# Side chains at the interface between an antibody and ribosomal protein uS15

Our target is the bacterial small ribosomal subunit protein uS15: MAKTTQENVFQRHDKDTGSPEMQIGILSDEIAMLQAHVAANAKDYDAKRSLLKKVAKRRSFLRYLKGKDLDAYTKISKKIGLKV

Our starting binder is an antibody Fv: VH: EVQLLESGGGLVQPGGSLRLSCAASGFTFSDYAMSWVRQAPGKGLEWVSSISAEGDFTYYADSVKGRFTISRDNSKNTLYLQMNSLRAEDTAVYYCARENFDDDGTPLGLDVWGQGTTVTVSS VL: QAVLTQPASLSASPGASASLTCTLRSGLNVSSYSIYWYQQKPGSPPQYLLRYKSDSDKQQGSGVPSRFSGSKDASANAGILLISGLQSEDEADYYCMILRSGLWVFGGGTKLTVL

The predicted pose of the binder on its target:
Amino acid sequence: MAKTTQENVFQRHDKDTGSPEMQIGILSDEIAMLQAHVAANAKDYDAKRSLLKKVAKRRSFLRYLKGKDLDAYTKISKKIGLKV
Amino acid sequence: EVQLLESGGGLVQPGGSLRLSCAASGFTFSDYAMSWVRQAPGKGLEWVSSISAEGDFTYYADSVKGRFTISRDNSKNTLYLQMNSLRAEDTAVYYCARENFDDDGTPLGLDVWGQGTTVTVSS
Amino acid sequence: QAVLTQPASLSASPGASASLTCTLRSGLNVSSYSIYWYQQKPGSPPQYLLRYKSDSDKQQGSGVPSRFSGSKDASANAGILLISGLQSEDEADYYCMILRSGLWVFGGGTKLTVL
């Protein structure tokens, strides 16, 4: 069962919605789901464009976090690598 | 001219609620993170809360976590602080401040401040 | 133990220099932090003065005179605000600040009196 699809339907980010870990985690789950979809549907150009936008947004979030809280950045960066 | 103007302060009983507003002008509000900083009468500065430029990340001092909620509406160039379960120790002048960052994301501090709004919590 | 410690007061004569210290708690290393400095006059909001991390990584606030400068004393684990050529309008409260784990932290402030 894909946890990101069900979590998006239930909007399970109501706890501490501003936390960097929560926001980047939600975005990373969406990226993983879109990557699988694009791999299976090579001609879905809207999904491909959406994937690129989400990757760029995550990079922007990580850059902000690195300046604001380096320890959290390091921890979250390792977590994202384990989920790839 | 860069300006920040706080409003919404007042006298409130312990346990009560207030919402502070901070109107921004003279700069692109959505490009900047924002903070609330308070100062109790005769005391020093205490950082309260921060919010990222797009509103995705929020930070709170332990003394207010769970009681205060920072938010922003970039379409209205306005920063907010919802204060619930107010206590006597929350009595202070509340300032909004602009957080600046350089192109590399290096924090440049709280470079622009409003004039403050006074919150008095008394029984 | 407070994260940042500043002396409560300091006095200096017009034309002299004042050296305001901001000492980090043991376990924190001043070399790892930018030190931000603020001036506050009675009845007014704080005003940003400058940031200092190193001689190659510092920033002066807009309109802040060059007679205000930052440095560090590594042996004392402290940031320093130097005000040279003291003027009567420099009489104010001065706060240091750091960014620690995403949280801004202020020192207790120093009241500078210009005699």

The site is largely helical, with the target's Pro20 and Gln23 lying near its Phe61, Tyr64, Gly67 and Lys68. The antibody meets it with CDR-H2, CDR-H3 and CDR-L3. Numbering runs sequentially along each chain, and residues not marked heavy-chain or light-chain belong to the target.

We compare each mutant with the incumbent, the best design so far. All structures and outcomes here come from computation, and none from an assay.

## Heavy-chain Phe57Val

Following Phe57Val, predicted affinity decreases sharply. The original CDR-H2 ring touches Pro20, Gln23, Ile24, Phe61 and Tyr64, whereas valine yields no reliable binding pose. Valine is probably too short to span that patch.

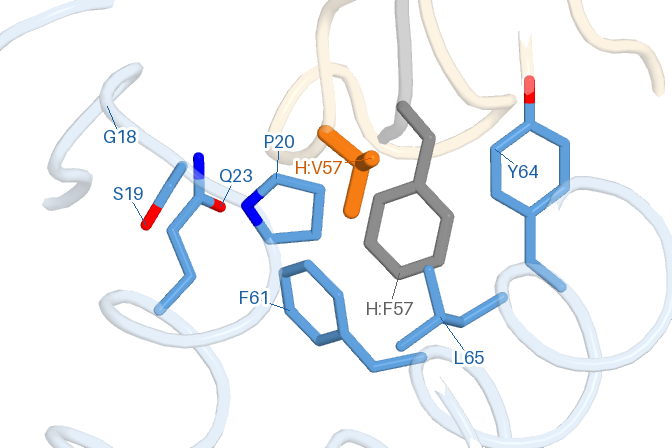
Heavy-chain Phe57Val, with the old side chain gray, the new one orange, and target residues including Pro20, Phe61 and Tyr64 blue. Throughout, dashed lines are the polar contacts of just the one model drawn; the discussion ignores those that don't recur across predictions.

## Light-chain Leu99Met

Given Leu99Met, modelled binding drops. This CDR-L3 leucine rests against Lys68, and with methionine the complex becomes uncertain. Both are hydrophobic, so leucine's compact, branched shape may be what matters.

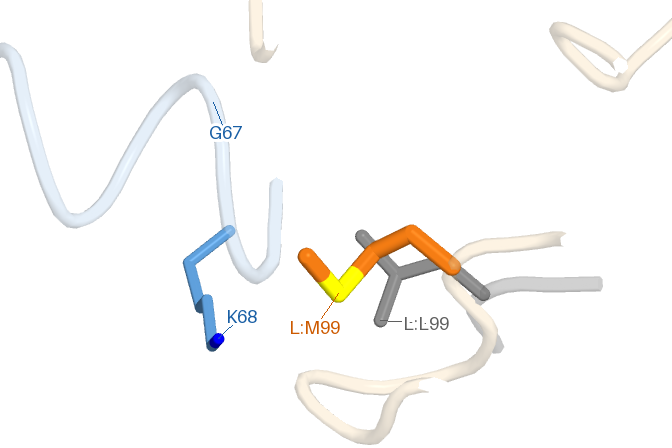
Light-chain Leu99Met beside the target's Gly67 and Lys68.

## Heavy-chain Ser50Gly

After Ser50Gly, computed affinity is reduced. Serine only grazes Lys68, yet the mutant cannot be placed with confidence. Glycine may loosen CDR-H2, or remove a useful polar neighbour of the lysine.

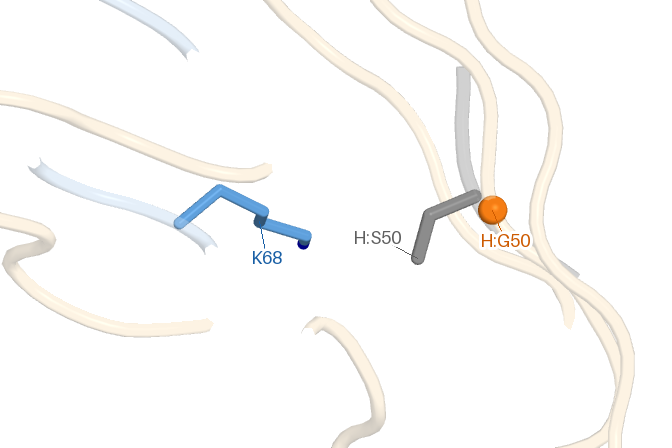
Heavy-chain Ser50Gly beside the target's Lys68.

## Heavy-chain Ser52Asn

For the Ser52Asn mutant, binding is predicted to improve. Both side chains lie against Tyr64, so the contacts offer no clear reason, though the slightly larger amide may fit more snugly. We carry this replacement forward.

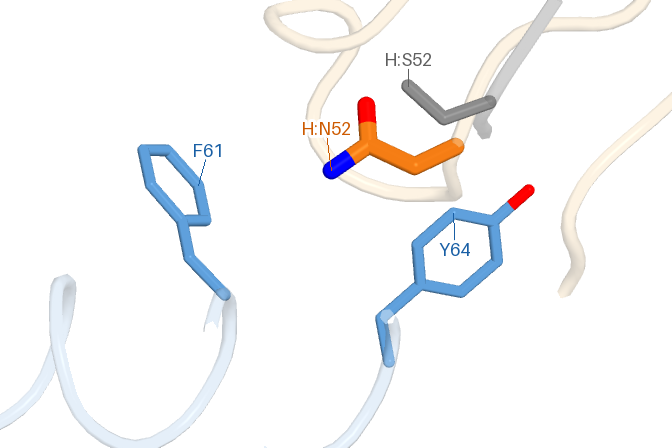
Heavy-chain Ser52Asn with the target's Phe61 and Tyr64.

## Heavy-chain Thr58Ser

The Thr58Ser form is expected to grip the target about as tightly as the incumbent. This position makes a backbone-to-backbone hydrogen bond with Gly18, which survives the loss of the methyl group. Threonine stays.

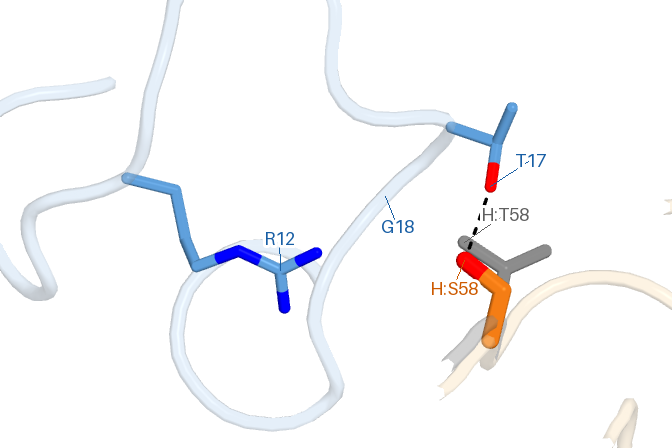
Heavy-chain Thr58Ser with the target's Arg12, Thr17 and Gly18.

## Heavy-chain Glu99Trp

As a result of Glu99Trp, predicted affinity falls steeply. The CDR-H3 glutamate forms a salt bridge with Lys68, while the mutant has no convincing pose. Lost charge pairing and added bulk could both contribute.

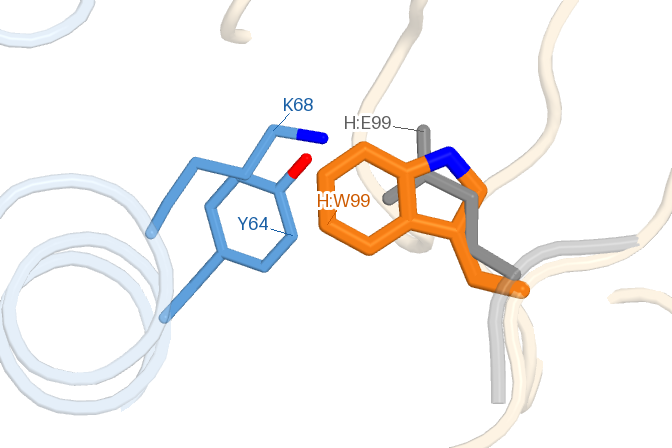
Heavy-chain Glu99Trp laid onto the earlier pose, with the target's Tyr64 and Lys68.

## Heavy-chain Phe101Arg

Following Phe101Arg, computed affinity decreases greatly relative to the incumbent. Phenylalanine in CDR-H3 leans on Tyr64, and arginine leaves the docking unresolved. It probably sacrifices ring packing while bringing positive charge near Lys68.

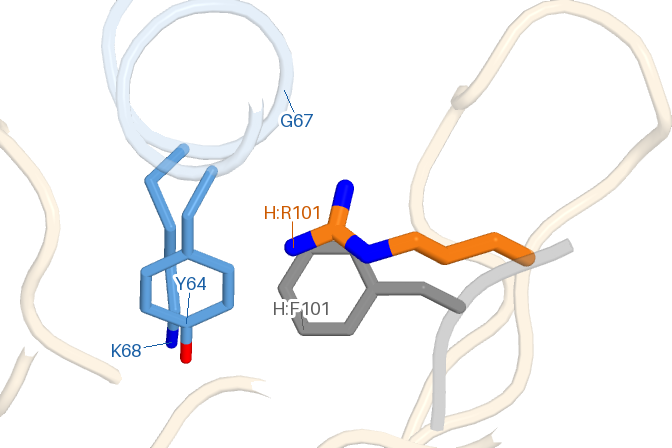
Heavy-chain Phe101Arg with the target's Tyr64, Gly67 and Lys68.

## Heavy-chain Asp102Tyr

Given Asp102Tyr, predicted binding drops. Neither residue keeps a steady hold on the target, and heavy-chain Ser50 even gains a hydrogen bond to Lys68. The contacts do not explain this loss.

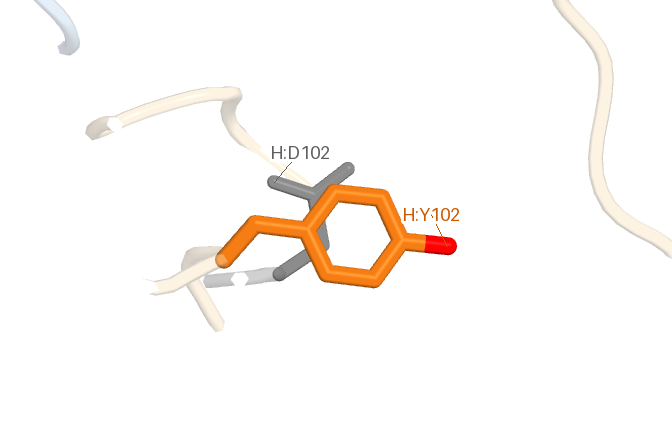
Heavy-chain Asp102Tyr, with no target residue near enough to draw.

## Heavy-chain Ile51Met

After Ile51Met, modelled affinity is essentially unchanged. Either residue merely brushes Tyr64, so there is probably little at stake. We keep isoleucine.

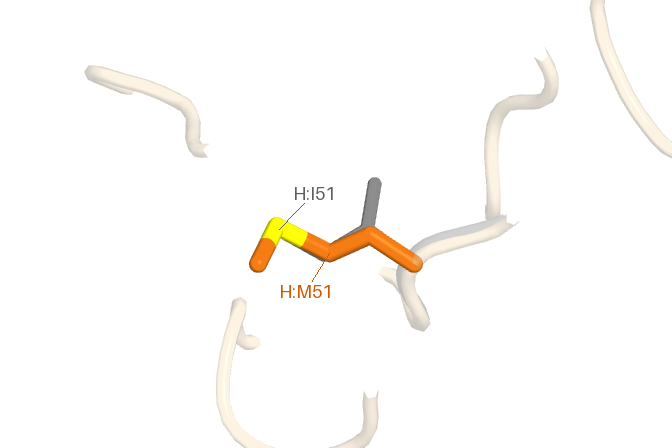
Heavy-chain Ile51Met, with no target residue within drawing range.

## Heavy-chain Asp56Glu

For the Asp56Glu mutant, predicted binding stays about level. In the incumbent, this CDR-H2 aspartate forms a salt bridge with Lys57 and touches Phe61. Glutamate preserves both and adds packing against Lys57, to no evident benefit, so it is not adopted.

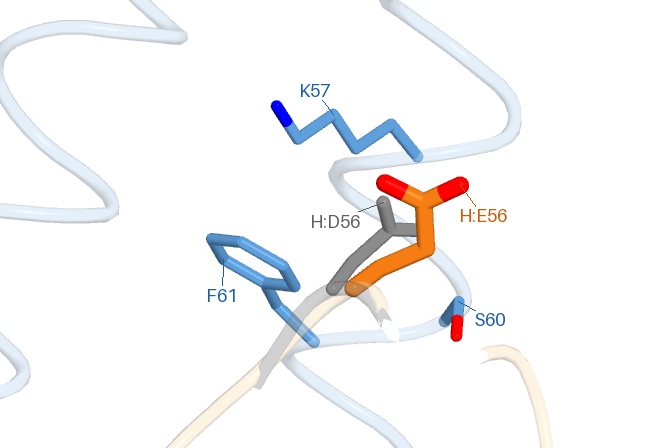
Heavy-chain Asp56Glu, the old binder laid onto the new pose, with the target's Lys57, Ser60 and Phe61.

## Heavy-chain Asn52Met

The Asn52Met form is expected to grip far less tightly. Asparagine sits against Tyr64, but methionine gives no trustworthy pose. A longer, nonpolar chain may not suit the space beside that ring.

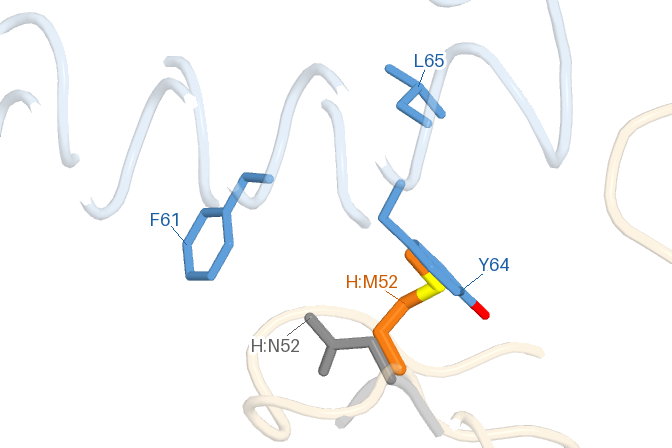
Heavy-chain Asn52Met laid onto the earlier pose, with the target's Phe61, Tyr64 and Leu65.

## Heavy-chain Asn52Trp

As a result of Asn52Trp, computed affinity decreases sharply. Asparagine's contact with Tyr64 again gives way to an uncertain complex. Together, the four residues seen here suggest room for only a small, polar side chain.

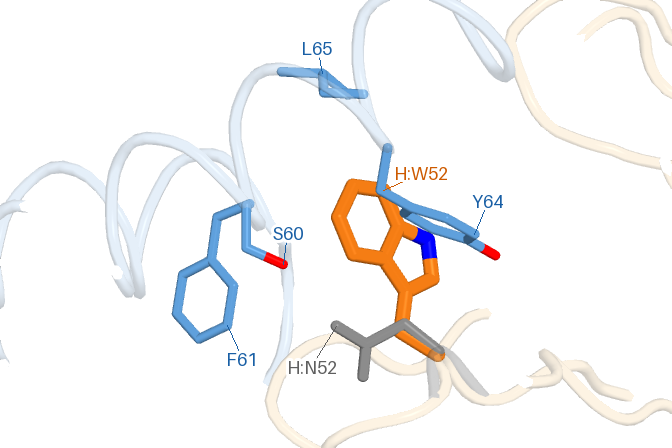
Heavy-chain Asn52Trp laid onto the earlier pose, with the target's Ser60, Phe61 and Tyr64.

## Heavy-chain Phe57Tyr

Following Phe57Tyr, predicted affinity falls far below the incumbent's. Phenylalanine covers the patch around Pro20, Ile24 and Phe61, yet one added hydroxyl leaves no dependable pose. This mostly nonpolar surface may have neither room nor a partner for it.

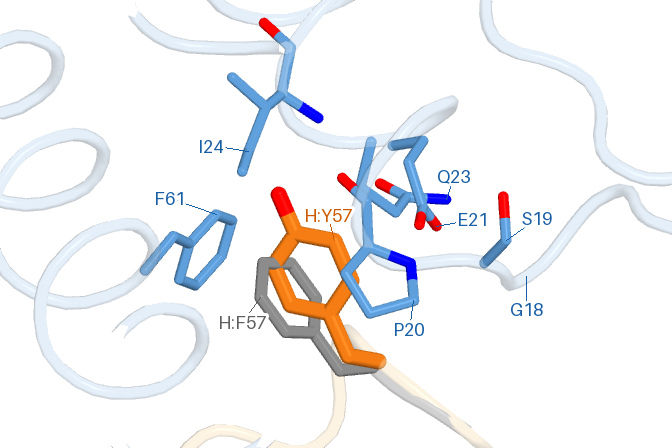
Heavy-chain Phe57Tyr laid onto the earlier pose, with the target's Pro20, Gln23, Ile24 and Phe61.

## Heavy-chain Asp56Ala

Given Asp56Ala, modelled binding rises. The salt bridge to Lys57 disappears, but alanine still touches Phe61 and its backbone hydrogen-bonds to Gln23. Heavy-chain Ser50 also gains a hydrogen bond to Lys68.

Exposed salt bridges often contribute little, and a small, neutral residue may let the loop settle better beside Phe61. This replacement joins Ser52Asn in the incumbent.

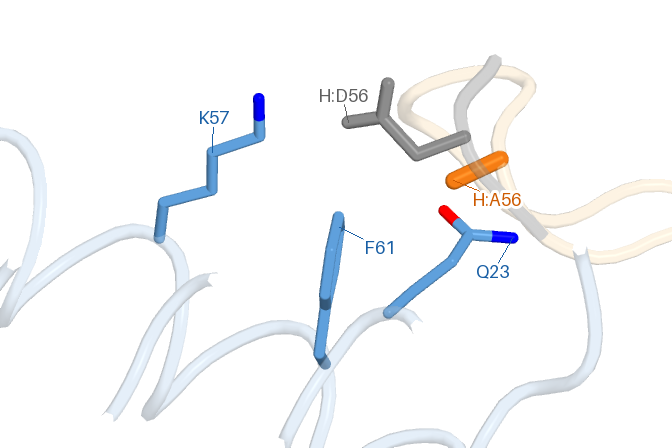
Heavy-chain Asp56Ala with the target's Gln23, Lys57 and Phe61.

## Heavy-chain Phe57Ile

After Phe57Ile, computed affinity is improved. Isoleucine gives up Ile24 but retains Pro20, Gln23, Phe61 and Tyr64. Meanwhile, heavy-chain Tyr59 regains its starting contact with Pro20, and heavy-chain Phe101 now reaches Lys68.

Isoleucine may offer reach that valine lacks while crowding its neighbours less than a ring, although valine's result comes from the starting background. This mutant becomes the incumbent.

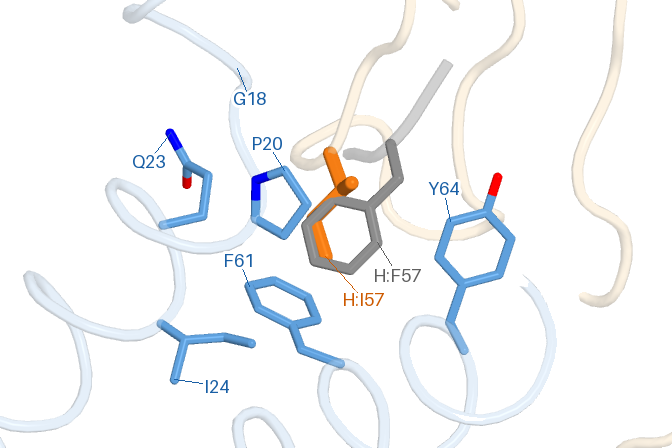
Heavy-chain Phe57Ile with the target's Pro20, Gln23, Ile24, Phe61 and Tyr64.

## Heavy-chain Tyr59Val

For the Tyr59Val mutant, binding is predicted to deteriorate severely. This CDR-H2 tyrosine spans Pro20, Tyr64 and Lys68, and with valine no clear pose emerges. A short side chain presumably cannot bridge those separate parts of the site.

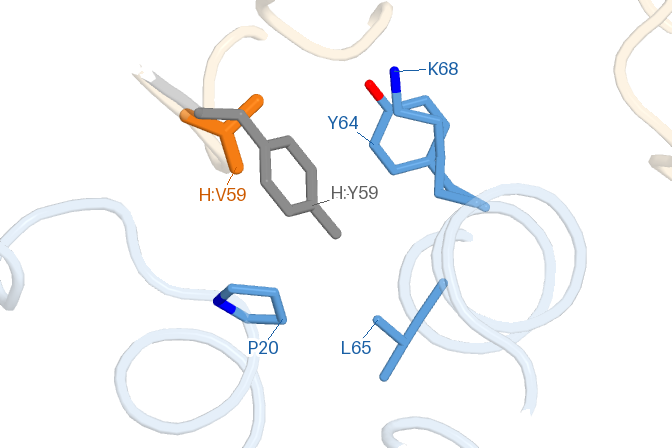
Heavy-chain Tyr59Val laid onto the earlier pose, with the target's Pro20, Tyr64 and Lys68.

## Light-chain Leu99Phe

The Leu99Phe form is expected to hold the target much less tightly. The ring keeps leucine's contact with Lys68 and adds Gly67, and heavy-chain Asp103 gains a salt bridge to Arg63. However, heavy-chain Tyr59 loses Pro20 and heavy-chain Pro107 loses Gly67. The extra bulk seems to disturb packing elsewhere.

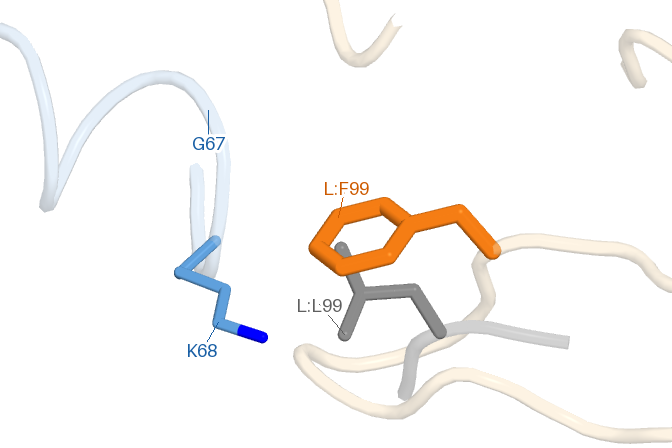
Light-chain Leu99Phe with the target's Gly67 and Lys68.

## Light-chain Leu99Tyr

As a result of Leu99Tyr, predicted affinity decreases greatly. Where leucine simply touches Lys68, tyrosine lies against Gly67 and Lys68 and hydrogen-bonds to their backbones. Those added contacts do not explain the loss, though a ring may again be too bulky.

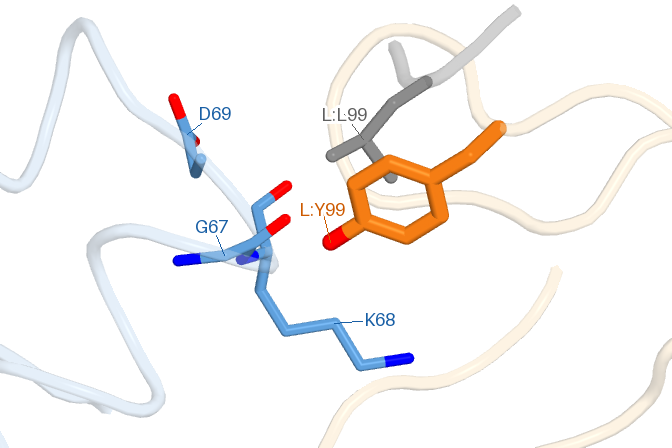
Light-chain Leu99Tyr with the target's Gly67, Lys68 and Asp69.

## The resulting design

The best design of the series carries heavy-chain Ser52Asn, Asp56Ala and Phe57Ile, all in CDR-H2, and is predicted to bind far better than the start.

Here is its sequence: VH: EVQLLESGGGLVQPGGSLRLSCAASGFTFSDYAMSWVRQAPGKGLEWVSSINAEGAITYYADSVKGRFTISRDNSKNTLYLQMNSLRAEDTAVYYCARENFDDDGTPLGLDVWGQGTTVTVSS VL: QAVLTQPASLSASPGASASLTCTLRSGLNVSSYSIYWYQQKPGSPPQYLLRYKSDSDKQQGSGVPSRFSGSKDASANAGILLISGLQSEDEADYYCMILRSGLWVFGGGTKLTVL

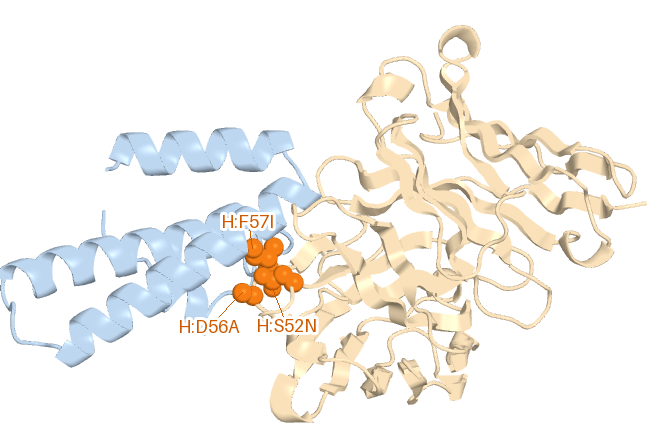
The whole final complex, with the target pale blue, the binder pale orange, and the side chains that differ from the start as orange spheres.

## What this target wants

Around the target's Pro20, Gln23, Phe61 and Tyr64, the predictions favor a closely fitted CDR-H2. That means small, polar heavy-chain Asn52, small, neutral heavy-chain Ala56, branched, hydrophobic heavy-chain Ile57, and the long aromatic reach of heavy-chain Tyr59. Heavy-chain position 58 holds Gly18 through its backbone and accepts threonine or serine.

Around Lys68, they favor a negative charge from heavy-chain Glu99, with nonpolar packing from light-chain Leu99 and from heavy-chain Phe101, which also meets Tyr64.

In the heavy chain, they disfavor glycine at 50, large residues at 52, valine or tyrosine at 57, valine at 59, tryptophan at 99, arginine at 101 and tyrosine at 102. At light-chain position 99, they disfavor methionine and both rings tried, even though the rings touch more of the target. On this surface, the predictions appear to reward fit more than added contact.